Target, a ribosome-associated protein from Pseudomonadota (the sequence may be one domain of it): MLPKMANIQPMEPENEKQGEFEEYDRPSKSSVKRDMLALQDLGKTLCEMPYDKVKRAPIGERLLLEIAEFHKCKSFGAKKRQMQFIGKLMRDEEHEEVQAWVNGETVEQKLKVLHLHAAEQWRDRLIEEPSLLATFIESYPAAARENLNPIIRQAVQERAAKKAPRNFRQLFQIIYRLIEEKAEEDEA
Starting binder, a minibinder of 65 residues: MSTELDRDIGEVERFIERREAELRRVEASEEADSASGRTEKFILEDLIGAARRLLERLGRERAAQ

This is the structural model for those sequences.
């Protein structure tokens, strides 16, 4: 029987980086640092909440148990170490969902954010492929009155010329308004 | 009192139903497989997915009450 570790490099220390945490492509160095600080701040926020409230958070059972242990810590040093550990565990959570829960947004605000997202996607797609305007008008008939063709054309030219994105922003504002107006009409 | 949460769940459910109806119209159109039809499908499917995740969270909140 061969020793299990004979051919293994036991020099693989436990300092394995973020590469085993999540497999995602090539984030920038400054983006990774910002993301880690945001996760630490979110973990700290959860620790500072009353435990009865945190029990309803959209977090995993493991993280909830470790937050319970934080509240049992009697010394400042133990609390600090536990909080740092909780911050590392945040990497395994759906942190955008947790952040939204912490912010206490209403369902109406959350649905409005979805409309903002749809407007951004339509803006980007119309600039990439202006022929999609006919499809957009089928879904949002009020758009026929907005004279969007020249705005899209000018937004494409701004991007190509690397100019200030005036028409890019105007296109978004118009699309967002049209999406919200249709949503209001559908509610009536 | 869970009346607000039930209202919120209903609001998200109606949002999803409306987007799904729009998706069915796109899928039934003559242009469903064109580049424009696929773009509209992608946008609608992304919205529906995000709203369903919200609905799941609200359902868990109701169950915890």

The site considered on the target is mostly helical. Its greasy part includes V107, L111, L114, A118, W122 and L132. Around these lie acids (E97, E108, E129, E138, D186, E187), bases (K110, R125, K182) and polar residues such as H115, Q121, T135 and S139. A binder here has to satisfy both a hydrophobic strip and a patchwork of opposite charges. The binder offers two helices joined by a loop, and the mutations below fall in one or the other. Every structure, contact and binding effect described here is computed, not measured in a laboratory. The starting binder has no reliably predicted placement on the target, so its contacts cannot be read. It serves as the first reference, and each mutant is compared with the reference of the moment.

The first mutant is R18Q/I43S. R18 lies in helix 1 and I43 in helix 2, and neither has a contact that can be read in the reference. The first mutation removes a positive charge, and the second swaps a greasy side chain for a small polar one. Together they are computed to be unfavorable, and the reference stands. The mutant has no dependable pose either, so the loss may reflect the missing charge, the missing hydrophobic surface or both.

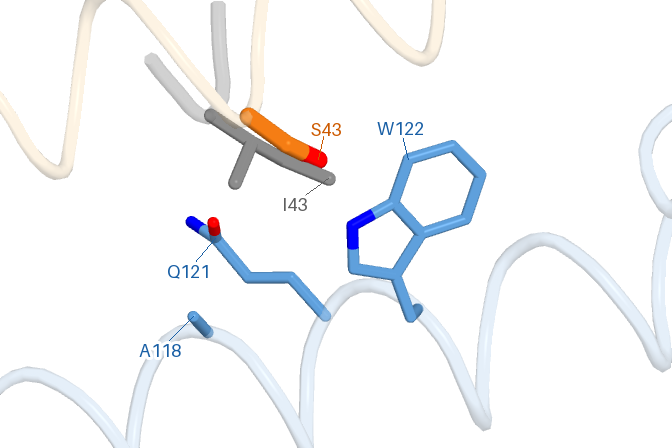
Close-up of I43S, with the old side chain in gray, the new one in orange and target residues A118, Q121 and W122 in blue. Throughout, dashed lines are the polar contacts of just the one model drawn; only those that persist from model to model count as bonds in the text.

Next comes E40D/L54H, both in helix 2 and again without readable contacts beforehand. E40D keeps the acid but shortens it, while L54H replaces an aliphatic side chain with a more polar ring. The pair underperforms the reference in silico, which is therefore kept. With no trustworthy pose, the mutations cannot be told apart, though the loss of greasy surface at position 54 is a plausible contributor.

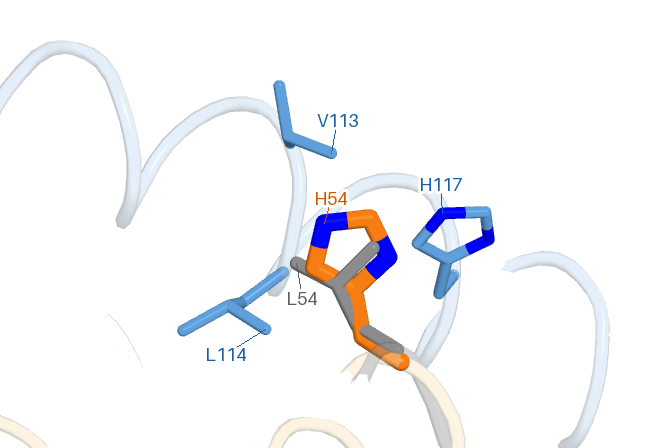
Close-up of L54H, the old binder laid onto the new pose, with target residues V113, L114 and H117.

A35R puts a long, positively charged side chain near the start of helix 2, where the reference has a small alanine of unknown surroundings. Computed binding is essentially unchanged, and the reference is retained. The placement remains uncertain, so the model does not show whether the arginine finds a partner.

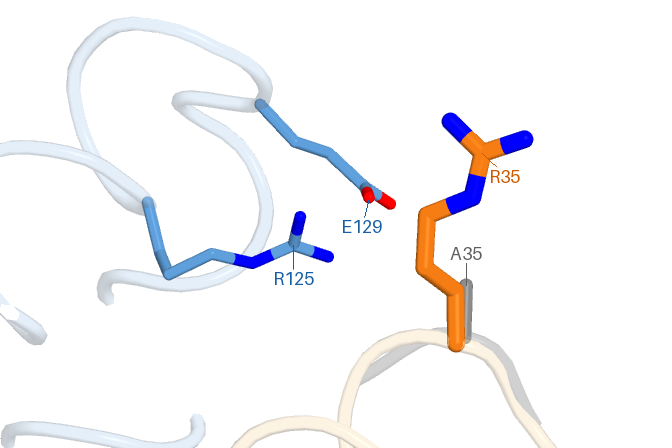
Close-up of A35R, with target residues R125 and E129.

In A50G, the alanine in the middle of helix 2 loses its methyl group. Its contacts in the reference are unknown. This mutant outperforms the reference in silico by a large margin and takes its place. A pose can now be read, but G50 itself only grazes the target's L114. That slight contact does not explain so large a gain; relief of crowding by the smaller residue is possible but unproven.

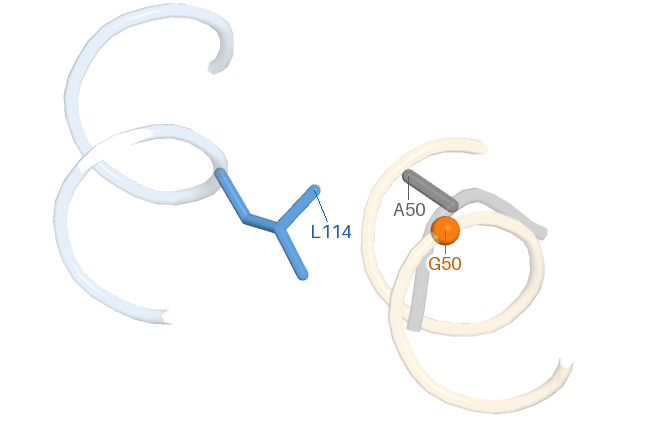
Close-up of A50G, with target residue L114.

D6R reverses a charge near the beginning of helix 1, at a residue with no lasting contact to the target. The mutant is computed to be unfavorable, and the reference stays. R6 finds no lasting contact either. The binder's R25 is no longer crowded against the target's K182, another positive charge, which should if anything help, so the contacts leave the result unexplained.

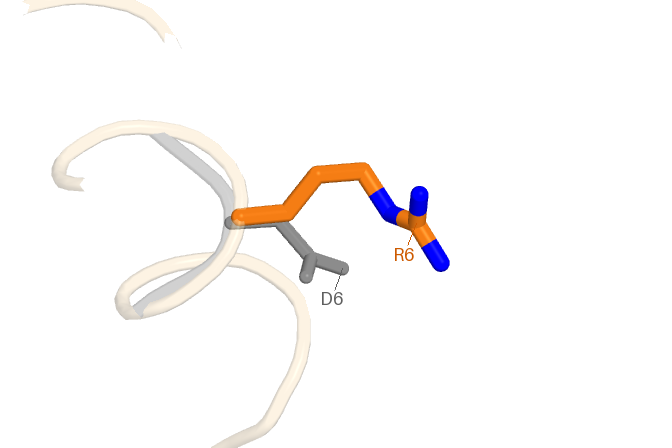
Close-up of D6R, the old binder laid onto the new pose, with no target residue close enough to be drawn.

F15R changes the middle of helix 1. In the reference, the F15 ring rests against the target's L111, L114 and H115. Replacing it with arginine is computed to be strongly unfavorable, so the mutation is not carried forward. The binder settles in a different pose, and R15 keeps no stable contact with the target. A charged side chain is probably a poor substitute for an aromatic one against two leucines.

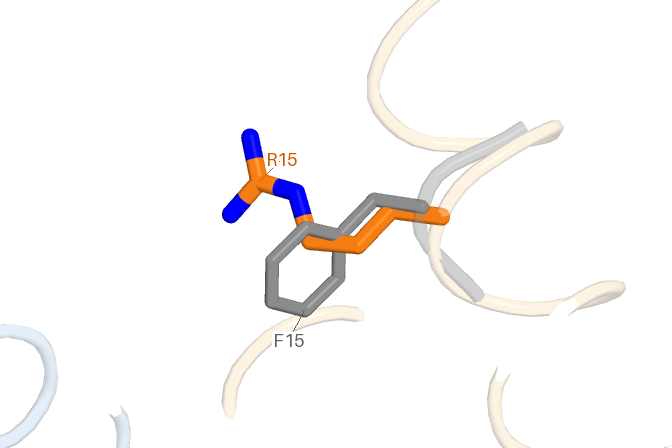
Close-up of F15R, the old binder laid onto the new pose, with no target residue close enough to be drawn.

F15Q tests the same position with a polar but uncharged side chain, in place of the same ring and its contacts with L111, L114 and H115. It too falls far below the reference in silico, and phenylalanine remains. The predicted placement is no longer dependable. Since glutamine brings no charge, the likelier common cause is the loss of a large hydrophobic side chain.

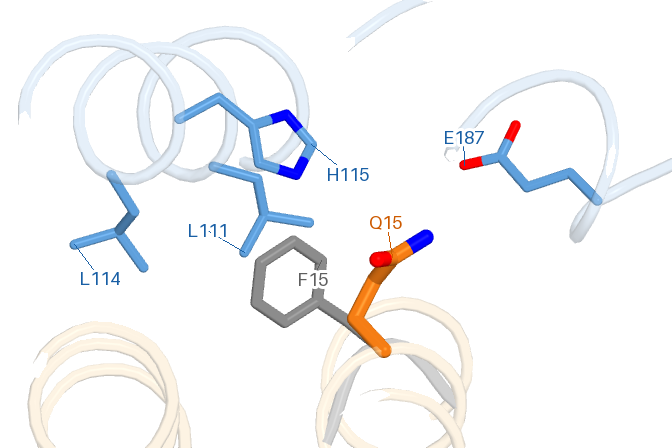
Close-up of F15Q, the variant laid onto the earlier design's pose, with target residues L111, L114, H115 and E187.

Further along helix 1, E22 forms a salt bridge with the target's K182, although it also sits near the like-charged D186. E22R reverses its charge. The mutant underperforms heavily in silico, leaving the reference in place. R22 makes a hydrogen bond to Y140, but the bridge to K182 is gone, and so is the one between the binder's R19 and D186. A second positive charge facing K182 is a likely liability.

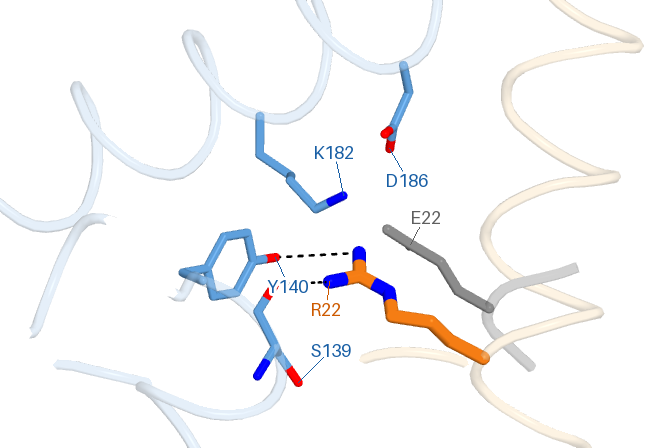
Close-up of E22R, with target residues S139, Y140, K182 and D186.

D8Y acts near the start of helix 1, where D8 lies against the target's V107. The mutation trades a compact acid for a bulky aromatic ring. It is computed to be far less favorable than the reference, which is kept. No reliable pose remains from which to read Y8's contacts; the ring may simply be too large for the space beside V107.

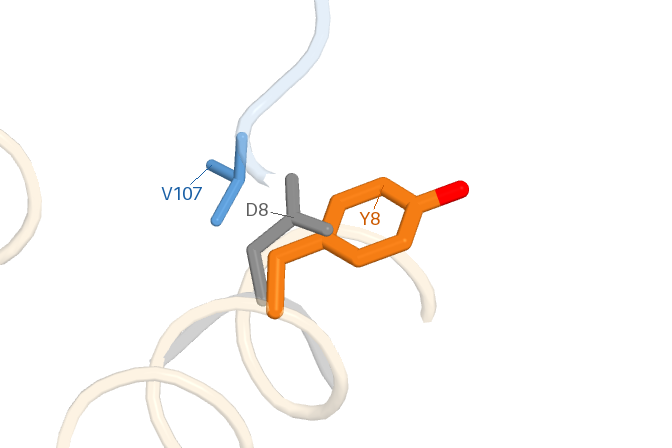
Close-up of D8Y, the variant laid onto the earlier design's pose, with target residue V107.

E11R/A35R introduces an arginine on each helix. In the reference, E11 rests against the target's L111, and A35 makes only slight contact with R125, E129 and L132. In silico the double mutant is about level with the reference, which is retained. R11 now pairs with E108 and R35 with E129, both through salt bridges, while the binder's S36 loses its hydrogen bond to T135. The new pairs may be offset by that loss.

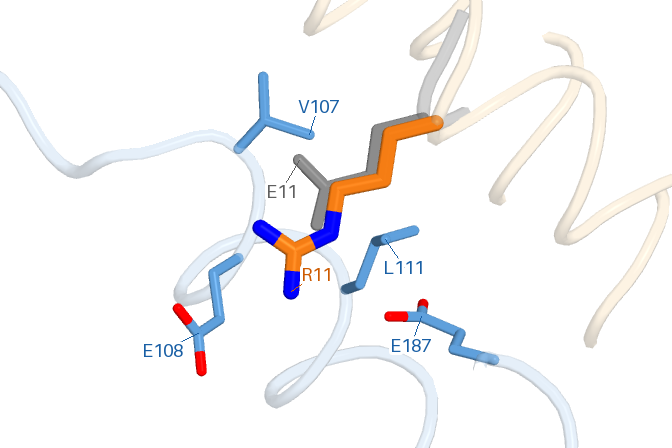
Close-up of E11R, with target residues V107, E108, L111 and E187.

R18E returns to position 18, this time with a pose to read. R18 lies along D186 and E187 on the target and hydrogen-bonds to the backbone of D186. The mutation makes it acidic. It is computed to be strongly unfavorable, so R18 stays. The confident placement disappears, as might be expected when a negative charge is set before two acids.

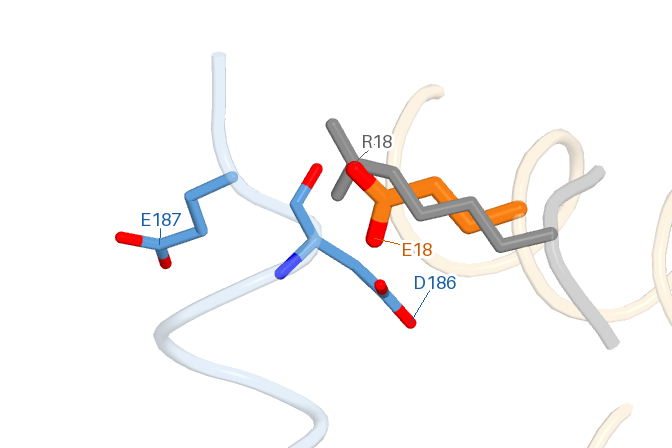
Close-up of R18E, with target residues D186 and E187.

At the neighboring position, R19 forms a salt bridge with D186. R19L removes the charge and leaves a greasy side chain. Computed binding drops sharply, and the reference is unchanged. The pose is again unreliable; leucine can offer D186 neither a charge nor a hydrogen bond, which may account for the drop.

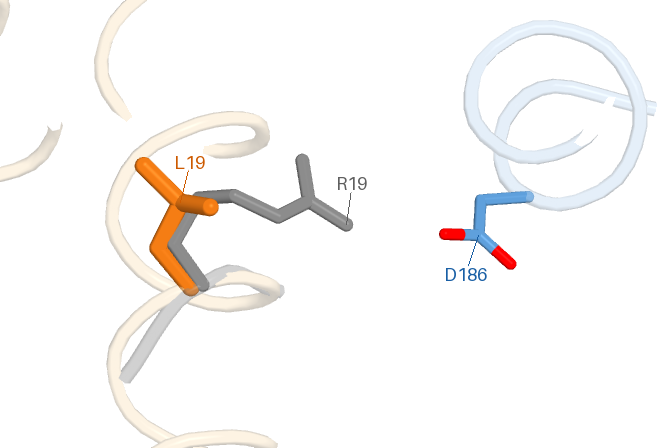
Close-up of R19L, the variant laid onto the earlier design's pose, with target residue D186.

L58V trims a side chain toward the end of helix 2, where L58 nestles against the target's V107. This mutant trails the reference by a wide margin in silico and is set aside. V58 keeps only a faint contact with V107, and the binder's R57 loses both its packing on P58 and its salt bridge with E97. The shorter side chain probably covers too little of the hydrophobic surface.

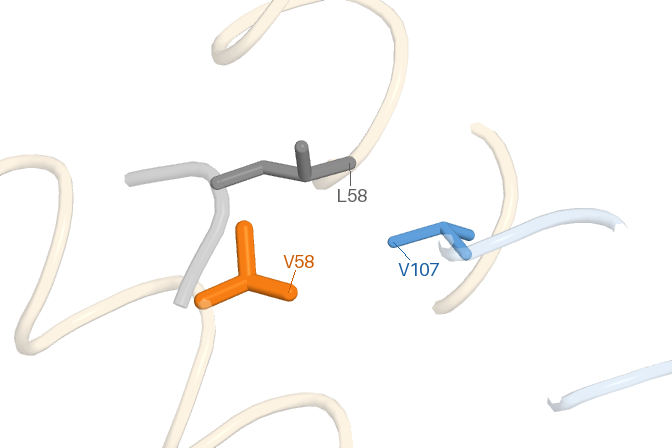
Close-up of L58V, with target residue V107.

E11R/R60M pairs a charge reversal in helix 1 with the removal of a charge near the end of helix 2. E11 again starts against L111, and R60 only brushes the target's P58. The double mutant outperforms the reference in silico and replaces it. R11 now lies over E108 and L111 and forms a salt bridge with E187, while M60 has no stable contact. An arginine suits these acidic surroundings, but the gain belongs to the pair, as neither mutation is tested alone.

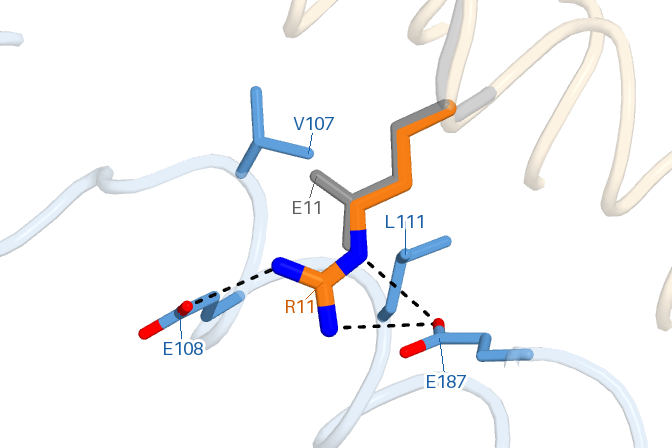
Close-up of E11R from the E11R/R60M mutant, the old binder laid onto the new pose, with target residues V107, E108, L111 and E187.

R19H revisits the residue that bridges to D186, replacing arginine with a shorter, polar ring. The mutant is computed to be favorable and becomes the new reference. H19 touches H115 only lightly, and its bridge to D186 is lost. Elsewhere, R18 gains a salt bridge with E187, R25 a hydrogen bond to S139, and L54 packing against L111, while R11 gives up its bridge to E187. The bridge from position 19 is thus not essential in the model; a polar side chain may be tolerated there where leucine is not.

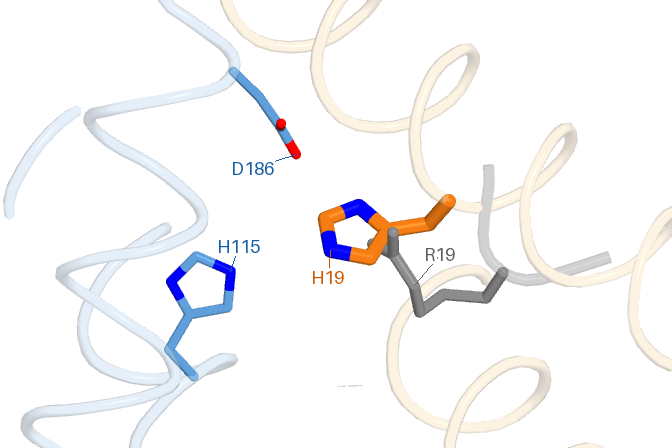
Close-up of R19H, with target residues H115 and D186.

E61D shortens an acid near the end of helix 2 that has no lasting contact with the target. It makes no appreciable difference in silico, so the reference is kept. D61 stays clear of the target as well, in keeping with the flat result, although the binder's R57 now sits near the like-charged K110.

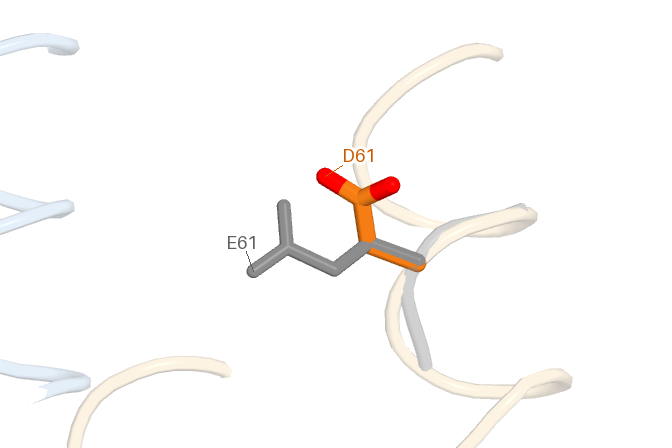
Close-up of E61D, the old binder laid onto the new pose, with no target residue close enough to be drawn.

The best design overall is therefore the R19H mutant, which also carries A50G and E11R/R60M. It is computed to be far more favorable than the starting binder, and its predicted interface is confident.

Final binder: MSTELDRDIGRVERFIERHEAELRRVEASEEADSASGRTEKFILEDLIGGARRLLERLGMERAAQ

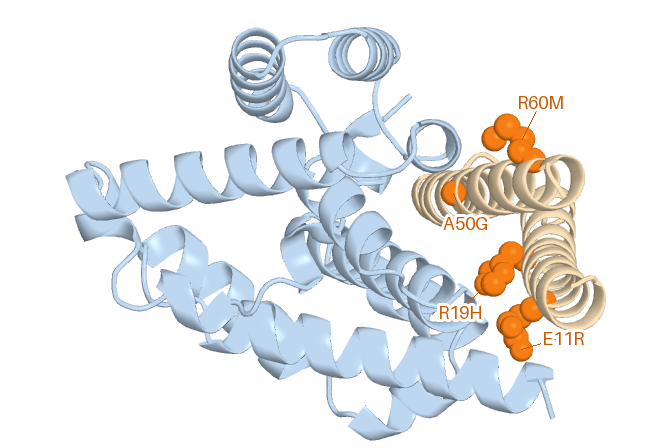
The whole final complex, with the target in pale blue, the binder in pale orange and the side chains that differ from the start shown as orange spheres.

The predictions favor a binder that lays a greasy seam along the target's helices and surrounds it with matched charges. F15 is the clearest anchor: it needs a large hydrophobic side chain against L111, L114 and H115, and both arginine and glutamine fail there in silico. L58 should keep its full length against V107. I43, beside A118, Q121 and W122, and L54, beside K110 and L111, probably also call for greasy side chains, though each is tested only alongside another mutation.

Position 18 wants a positive charge facing D186 and E187, and an acid there should be avoided. Position 22 favors an acid near K182 over an arginine. Position 19 accepts histidine better than arginine, but not leucine. Arginine at 11 is compatible with the acidic E108 and E187, though its own contribution is unresolved. Position 8 prefers aspartate to a bulky tyrosine, and position 50 favors glycine, for reasons the contacts do not reveal. Away from firm contacts, as at position 61, a conservative change matters little, yet D6R shows that even a residue without a contact cannot be assumed free to change.